Engineer: The surface our nanobody covers is a patch of strands and neighbouring loops on an IrrE N-terminal-like domain-containing protein from Erysipelotrichaceae.

The target sequence is: MGFEDFCRQNNICVTRCCLPKTTKGLCYLLEDTYYVLLNWNYSIEVNKQSLKHELIHILKNHFNTDISSEDDCEKEVDMIMPYADQYLQDYGINME

The starting nanobody is: EVQLVESGGGLVQAGGSLRLSCVASGILDSRRLMAWYRQPPGNERDWVATIFIEFIFSADSVKGRFTVSRDNAKNTLYLQMNSLEPEDTATYYCWDNNRRIWGQGTLVTVSS

Predicted complex (target, then binder):
Amino acid sequence: MGFEDFCRQNNICVTRCCLPKTTKGLCYLLEDTYYVLLNWNYSIEVNKQSLKHELIHILKNHFNTDISSEDDCEKEVDMIMPYADQYLQDYGINME
Amino acid sequence: EVQLVESGGGLVQAGGSLRLSCVASGILDSRRLMAWYRQPPGNERDWVATIFIEFIFSADSVKGRFTVSRDNAKNTLYLQMNSLEPEDTATYYCWDNNRRIWGQGTLVTVSS
């Protein structure tokens, strides 16, 4: 499954825009749509890493649970990030 | 076709204030990611601020001095500029991130 098809099926909208220079990317859940904002001021390579980071939050359901703390969610993503490409590929996501 | 029209620019002394408006000919709602940019004379266009839903992001150079807001009923985006400095002299542009369109710009000149 291609990246665009995955985003469409899962209500994920990805866009690039300018954000504060300390912010590489953000994700918000609004009315069952995930909005991933990537900072235009960072390279494509950094944007791809930021996108992978946010997709892992989405796949781990970090926006719909009251149980996990923000710190716990970030630790979980950090543990997965070294293997992010394989992790996403197992969900049928090709980030080429 | 949607158009963006900026207004409110002019000449102001340092320390002064101006309010810029950007009127959209199409619907402007909270999910529309909008931004202000500026182009100082002889320089590249610089990001000023972004508004998305209730979230506002600003460049460090204007934080605390500039405030972005919108009035969806009037399809209008605002930039309130306070404590203006000569370095704020630029043509200010409204940007619709979803449609990838610019306004025509409004000139702000801050004299020392």
């Amino acid at each position: 499954m291609g990246f665009e098809d995955f985003c469409r099926q899962n209500n994920i909208c990805v866009t690039r825009c300018c954000l504060p220079k300390t912010t590489k990317g953000l994700c918000y859940l609004l009315e069952d749509t995930y909005y991933v904002l990537l900072n235009w001021n960072y390279s494509i390579e950094v944007n791809k890493q930021s996108l992978k980071h946010e997709l892992i939050h989405i796949l781990k359901n970090h926006f719909n649970t009251d149980i996990s703390s923000e710190d716990d969610c970030e630790k979980e993503v950090d543990m997965i990030m070294p293997y992010a490409d394989q992790y996403l590929q197992d969900y049928g996501i090709n980030m080429e | 076709e949607v158009q963006l029209v900026e207004s409110g620019g002019g000449l102001v002394q340092a320390g002064g204030s101006l309010r810029l408006s950007c009127v959209a000919s199409g619907i402007l709602d909270s999910r529309r990611l909008m931004a202000w940019y500026r182009q100082p004379p002889g320089n590249e266009r610089d990001w000023v601020a972004t508004i998305f839903i209730e979230f506002i992001f600003s460049a460090d150079s204007v934080k605390g001095r500039f405030t972005v807001s919108r009035d969806n009923a009037k399809n209008t985006l605002y930039l309130q500029m306070n404590s203006l400095e000569p370095e704020d002299t630029a043509t200010y542009y409204c940007w619709d991130n979803n449609r990838r369109i610019w306004g025509q710009g409004t000139l702000v000149t801050v004299s020392s």

What does that patch offer?

Analyst: It is largely hydrophobic. The target's strands carry Cys17, Leu26, Tyr28, Leu30, Tyr35 and Leu37, along with polar Thr15 and Arg16, and its loops add Cys18, Leu19, Pro20 and Glu31. Numbering runs sequentially along each chain, without an antibody scheme. All the structures and binding effects here are computed estimates that experiments would have to confirm.

Engineer: What happens with Leu33Val in the binder's CDR1 and Asn97Arg in CDR3?

Analyst: That variant ranks far worse than the start. Leu33 rests against the target's Cys17 and Leu37, and Asn97 hydrogen-bonds to the backbone of its Arg16. The variant has no reliable placement. Valine may be too short, or arginine unwelcome beside another arginine, but the effects can't be separated.

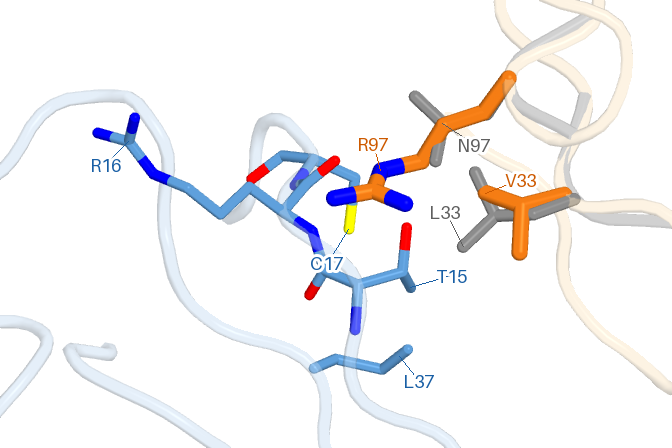
Leu33Val and Asn97Arg overlaid on the earlier pose near target Thr15, Arg16, Cys17 and Leu37, with old side chains gray, new ones orange and target residues blue. Throughout, dashed lines are the polar contacts of just the one model drawn; the text counts only contacts that most of the models share.

Engineer: And Phe57Leu in CDR2 with Asn97Gln?

Analyst: The pair is inferior by the score. Phe57 covers the target's Leu19, Pro20 and Leu26. Leucine offers less surface, and glutamine moves the amide farther out. Either could matter, and the new contacts are too uncertain to read.

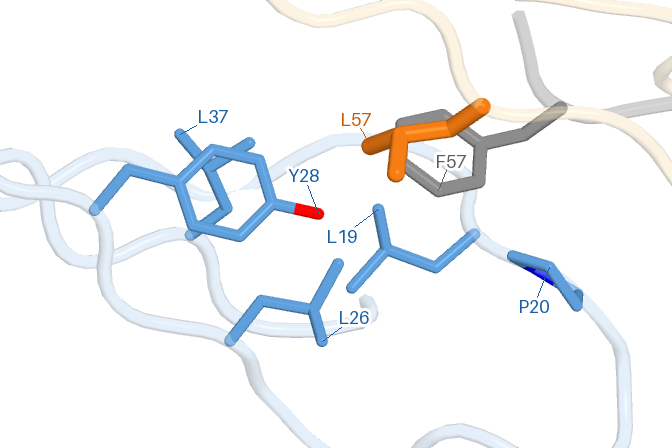
Phe57Leu with target Leu19, Pro20 and Leu26.

Engineer: How about Thr50Asn in CDR2 with Asn97Phe?

Analyst: Together they are predicted to be harmful. The original side chains hydrogen-bond to the target's backbone, Thr50 at Cys18 and Asn97 at Arg16. Asparagine has a different geometry from threonine and phenylalanine has no polar group, so both bonds may be at risk, though the model can't settle on a pose.

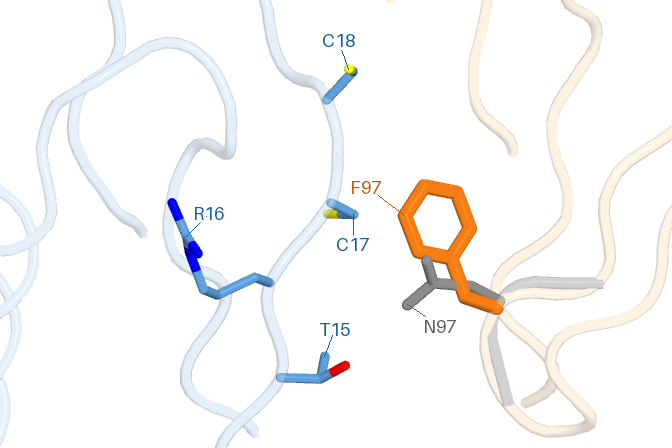
Asn97Phe overlaid on the earlier pose near target Thr15 to Cys18.

Engineer: What about Arg31His in CDR1 with Asn97Glu?

Analyst: This ranks worse, and its docking is uncertain. Histidine probably gives up Arg31's salt bridge to the target's Glu31, while glutamate lacks asparagine's hydrogen-bond donor. The starting design remains the current lead.

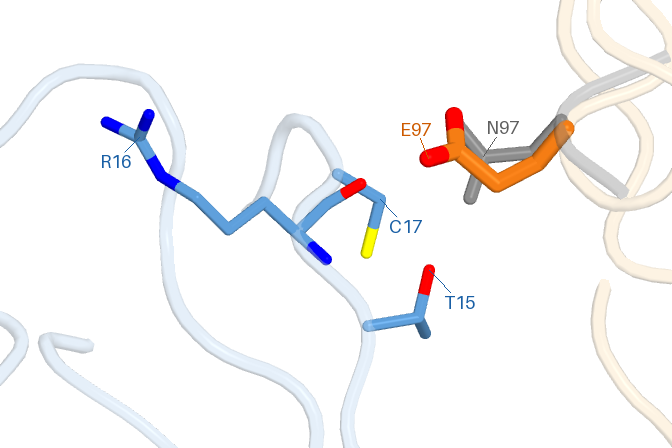
Asn97Glu overlaid on the earlier pose near target Thr15, Arg16 and Cys17.

Engineer: What does Phe55His do in CDR2?

Analyst: It ranks far better and becomes the current lead. Both rings lie against the target's Tyr28, so the contacts don't explain the gain. The smaller, more polar ring may simply fit there more comfortably.

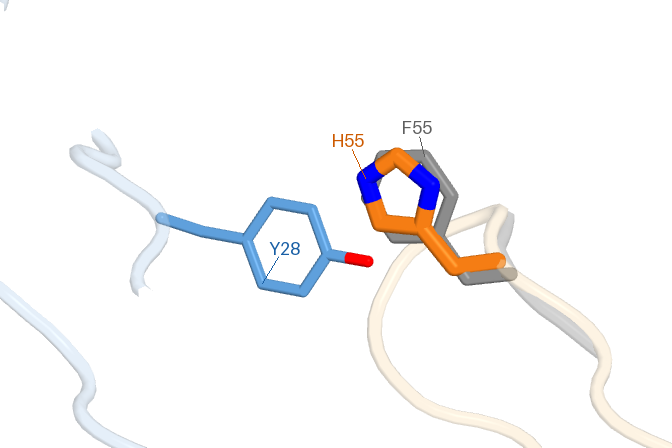
Phe55His beside target Tyr28.

Engineer: And Asp29Ser in CDR1?

Analyst: By the score it is far inferior. Asp29 has no lasting contact with the target, yet with serine the complex can't be modelled with confidence. The aspartate might help shape CDR1, but that is only an inference.

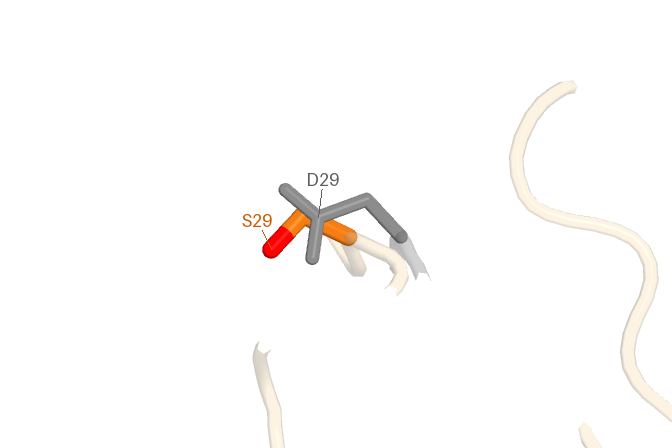
Asp29Ser, with no target residue close enough to be drawn.

Engineer: What about Phe52Asp in CDR2?

Analyst: It is predicted to be very harmful. Phe52 nestles among the target's Tyr28, Tyr35 and Leu37, and no dependable pose emerges with aspartate. A small charged group would be costly to bury there and would probably leave a gap.

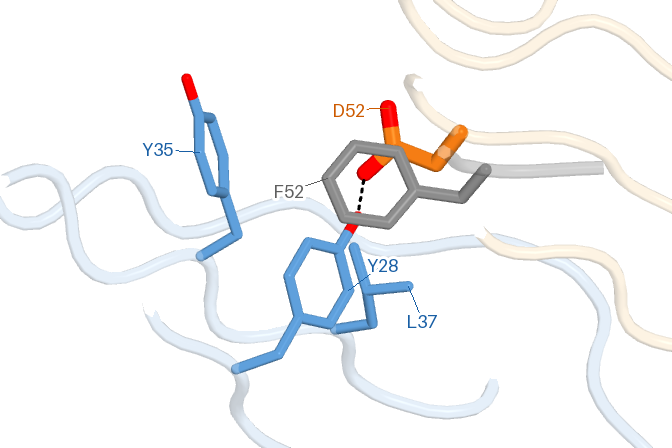
Phe52Asp with target Tyr28, Tyr35 and Leu37.

Engineer: How do His55Leu and Phe57Trp fare together?

Analyst: They rank better, and both carry forward into the current lead. Leu55 stays against the target's Tyr28, while Trp57 keeps Leu19, Pro20 and Leu26 and also reaches Leu37. Elsewhere, the binder's Arg31 gains a hydrogen bond to Tyr35 and Ile53 meets Tyr28, while Phe52 loses Tyr28 and Leu37. The broader indole plausibly suits this hydrophobic stretch, but neither replacement can take the credit alone.

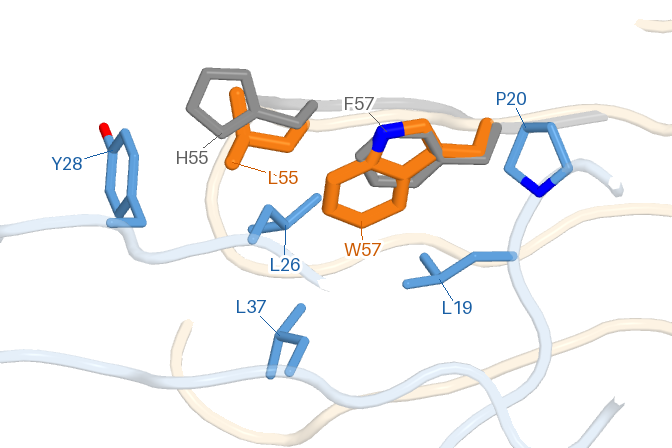
His55Leu and Phe57Trp with target Leu19, Pro20, Leu26, Tyr28 and Leu37.

Engineer: What if Leu55Trp follows?

Analyst: The variant ranks far worse. Leucine's contact with the target's Tyr28 gives way to an unresolved binding mode. Tryptophan may be too bulky here, which would fit histidine's advantage over phenylalanine.

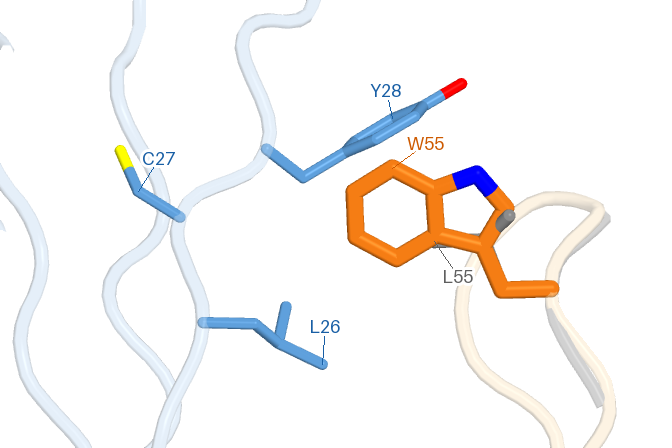
Leu55Trp overlaid on the earlier pose near target Leu26, Cys27 and Tyr28.

Engineer: And Phe52Leu?

Analyst: That is far inferior by the score. In the current lead, Phe52 leans on the target's Tyr35, and the leucine variant has no trustworthy placement. Hydrophobicity alone seems insufficient, so the flat ring may matter.

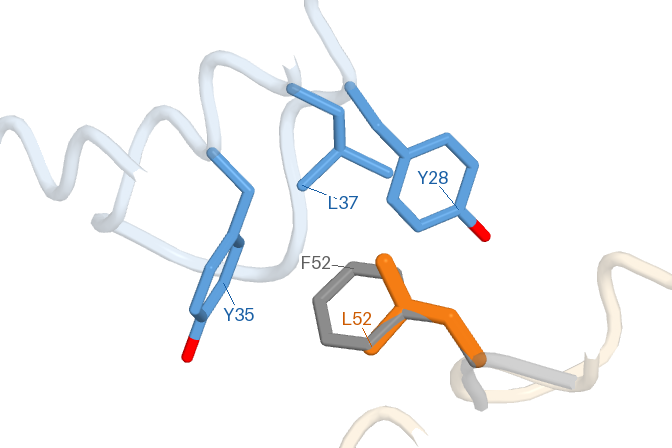
Phe52Leu overlaid on the earlier pose near target Tyr28, Tyr35 and Leu37.

Engineer: What does Leu55Arg do?

Analyst: It is predicted to be harmful, although arginine still lies along the target's Tyr28. The binder's Phe52 even regains Tyr28 and Leu37, and Ile53 meets Tyr35, while Arg31 loses Leu30. Those shifts don't account for the result, but a long, charged side chain may suit the spot less than a compact, neutral one.

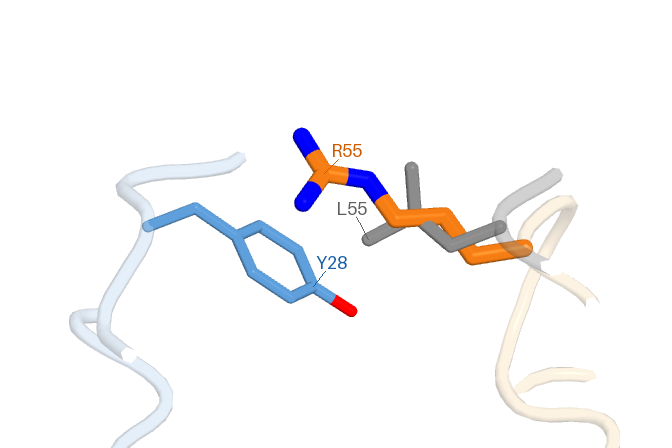
Leu55Arg beside target Tyr28.

Engineer: What about Ile53Ala with Ser58Tyr, both in CDR2?

Analyst: This variant is superior by the score and becomes the current lead. Ala53 keeps isoleucine's contact with the target's Tyr28 but gives up Leu30, and Tyr58 only grazes Pro20, as serine does. The binder's Phe52 recovers Tyr28 and Leu37, while Arg31 loses Leu30. Trimming position 53 might let the loop settle, though either replacement could be responsible.

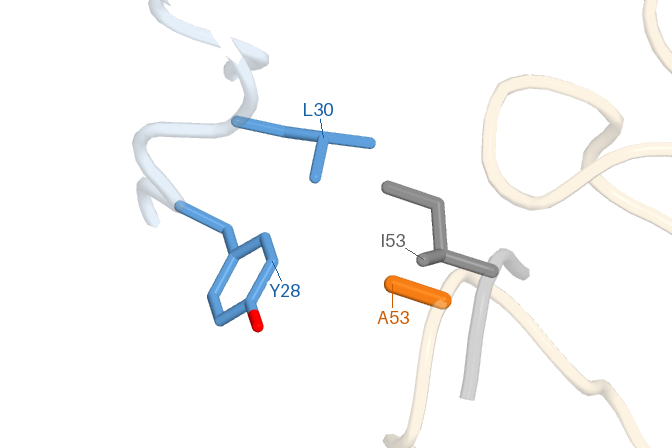
Ile53Ala with target Tyr28 and Leu30.

Engineer: How does Arg31His fare on its own?

Analyst: It is predicted to be harmless, with no real gain, so arginine stays. Arg31 forms a salt bridge with the target's Glu31 and a hydrogen bond with Tyr35. Histidine hydrogen-bonds to both and packs against them and Leu30, while the binder's Phe52 loses Leu37. This hints that Asn97Glu is the costly half of the earlier pair, although the background differs.

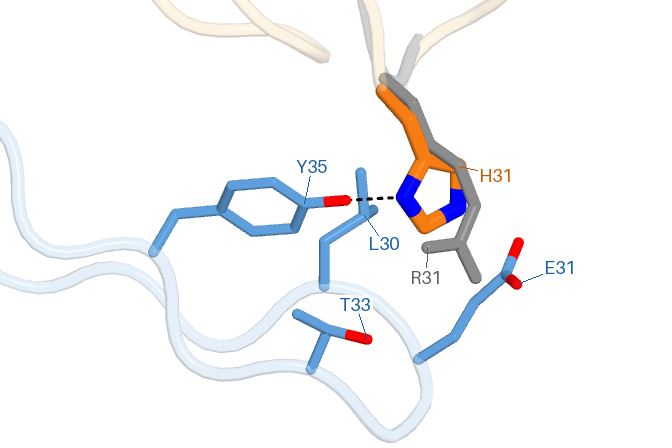
Arg31His with target Leu30, Glu31, Thr33 and Tyr35.

Engineer: And Thr50Met with Trp57Tyr?

Analyst: The combination ranks worse. Met50 touches the target's Cys18 but loses threonine's backbone hydrogen bond, and Tyr57 keeps Leu19, Pro20 and Leu26 without reaching Leu37. Hydrogen bonds from the binder's Glu54 to Tyr28 and from Asn97 to Thr15 also disappear. Any of these losses could contribute.

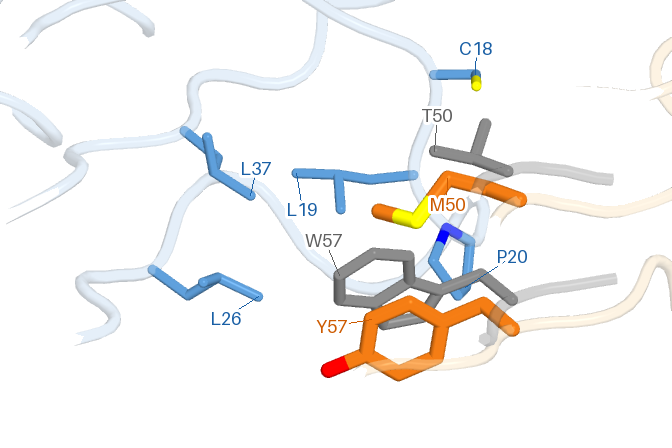
Thr50Met and Trp57Tyr with target Cys18, Leu19, Pro20, Leu26 and Leu37.

Engineer: What about Phe52Leu with Ala53Gln?

Analyst: By the score, that is inferior. Leu52 keeps the target's Tyr35 and picks up Leu30 but loses Tyr28 and Leu37, and Gln53 shifts from Tyr28 to Leu30. The binder's Arg31 gains a hydrogen bond to Thr33, while Glu54 loses its bond to Tyr28. The loop seems to loosen its hold on that tyrosine, and Phe52Leu's earlier result makes it a likely contributor.

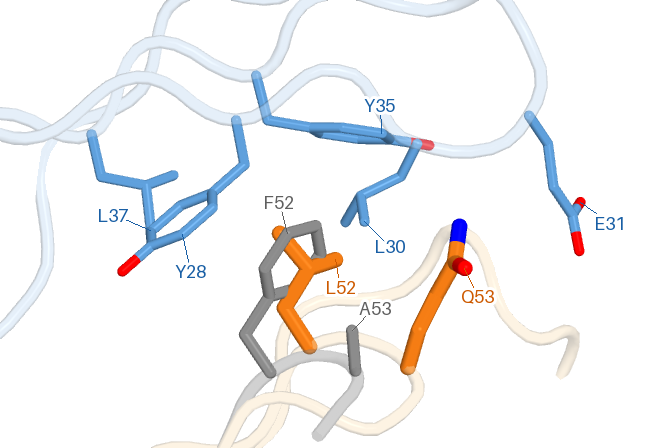
Phe52Leu and Ala53Gln with target Tyr28, Leu30, Tyr35 and Leu37.

Engineer: How do Thr50Trp and Trp57Tyr do?

Analyst: They are predicted to be very harmful, and no convincing complex emerges. The drop is larger than with Met50 alongside the same Tyr57, suggesting that an indole is too big for the place where threonine meets the backbone of the target's Cys18.

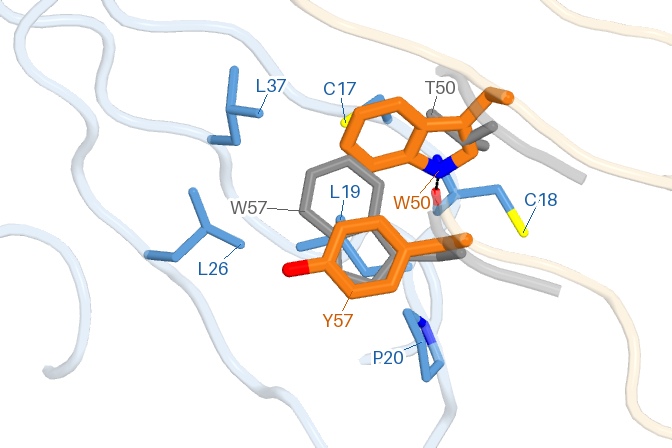
Thr50Trp and Trp57Tyr with target Cys17 to Pro20, Leu26 and Leu37.

Engineer: And Leu55Val with Tyr58Asn?

Analyst: This variant ranks worse. Val55 still meets the target's Tyr28, and Asn58 brushes Pro20 as lightly as tyrosine does. However, the binder's Phe52 loses Leu37, and Glu54 loses its hydrogen bond to Tyr28. The shorter, beta-branched valine may shift the loop, though position 58 could also be involved.

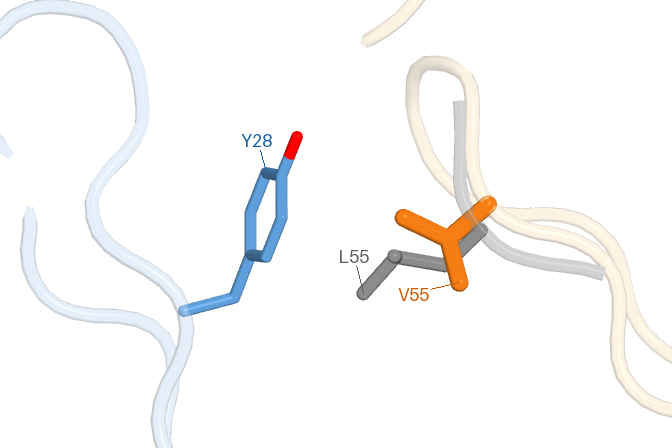
Leu55Val beside target Tyr28.

Engineer: What does Arg31Ser do?

Analyst: It ranks about the same, so the current lead keeps arginine. Serine gives up the salt bridge to the target's Glu31 and the hydrogen bond to Tyr35, and only skims Leu30 and Tyr35. Those polar contacts apparently add little, perhaps because water competes for them.

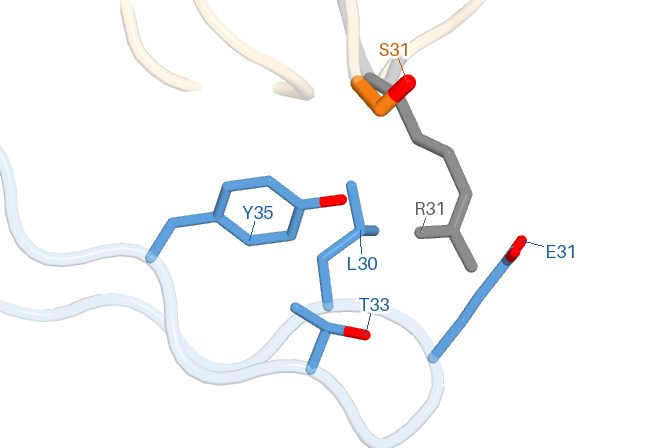
Arg31Ser with target Leu30, Glu31, Thr33 and Tyr35.

Engineer: What about Phe52Tyr?

Analyst: It is far inferior by the score. The binder adopts a different pose, in which Tyr52 keeps the target's Tyr28 but loses Tyr35 and Leu37. The original site may have neither room nor a partner for the added hydroxyl.

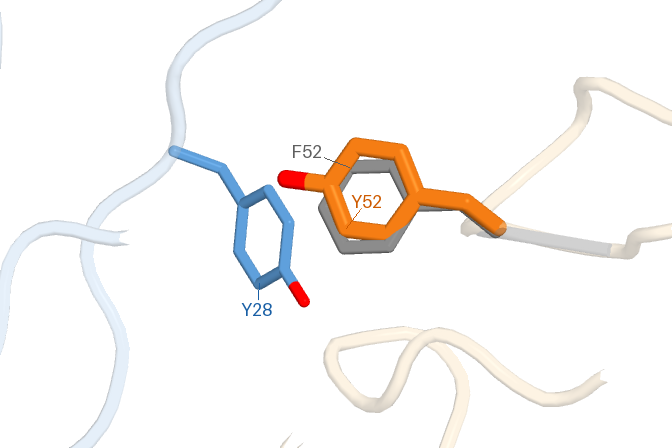
Phe52Tyr beside target Tyr28, with the old binder overlaid on the new pose.

Engineer: Which design comes out best overall?

Analyst: The one carrying Ile53Ala, Phe55Leu, Phe57Trp and Ser58Tyr, all in CDR2. It ranks far better than the start, and its predicted interface is moderately confident.

Its sequence is: EVQLVESGGGLVQAGGSLRLSCVASGILDSRRLMAWYRQPPGNERDWVATIFAELIWYADSVKGRFTVSRDNAKNTLYLQMNSLEPEDTATYYCWDNNRRIWGQGTLVTVSS

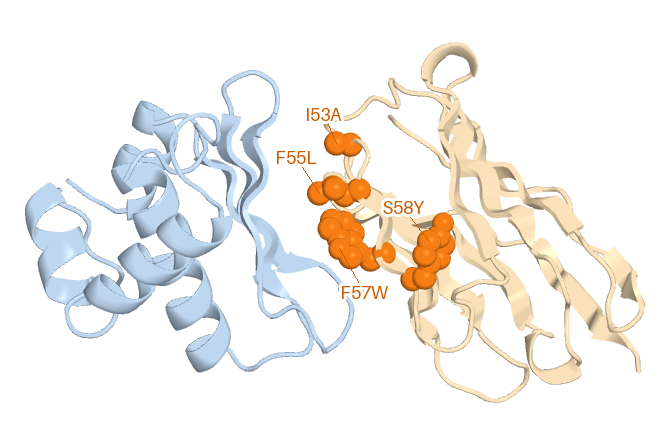
The whole final complex, with the target pale blue, the binder pale orange and the side chains that differ from the start as orange spheres.

Engineer: So what does this target want from a binder?

Analyst: The predictions favor a closely fitted hydrophobic CDR2. That means phenylalanine at 52 against the target's Tyr28, Tyr35 and Leu37, and a medium-sized neutral residue, leucine or histidine, at 55 against Tyr28. They also favor tryptophan at 57 across Leu19, Pro20, Leu26 and Leu37, and alanine at 53 with tyrosine at 58, though these are supported only as parts of pairs.

Around that core, the binder's Leu33 covers Cys17 and Leu37, framework Tyr37 and Trp47 meet the loop beginning at Cys18, and Glu54 hydrogen-bonds to Tyr28. Small polar Thr50 and Asn97 bond to the target's backbone and look worth keeping, although neither is replaced alone. Position 31 tolerates arginine, histidine or serine.

The predictions argue against aspartate, leucine or tyrosine at 52, tryptophan or arginine at 55, bulk at 50, and serine in place of Asp29, even though that residue makes no steady contact with the target.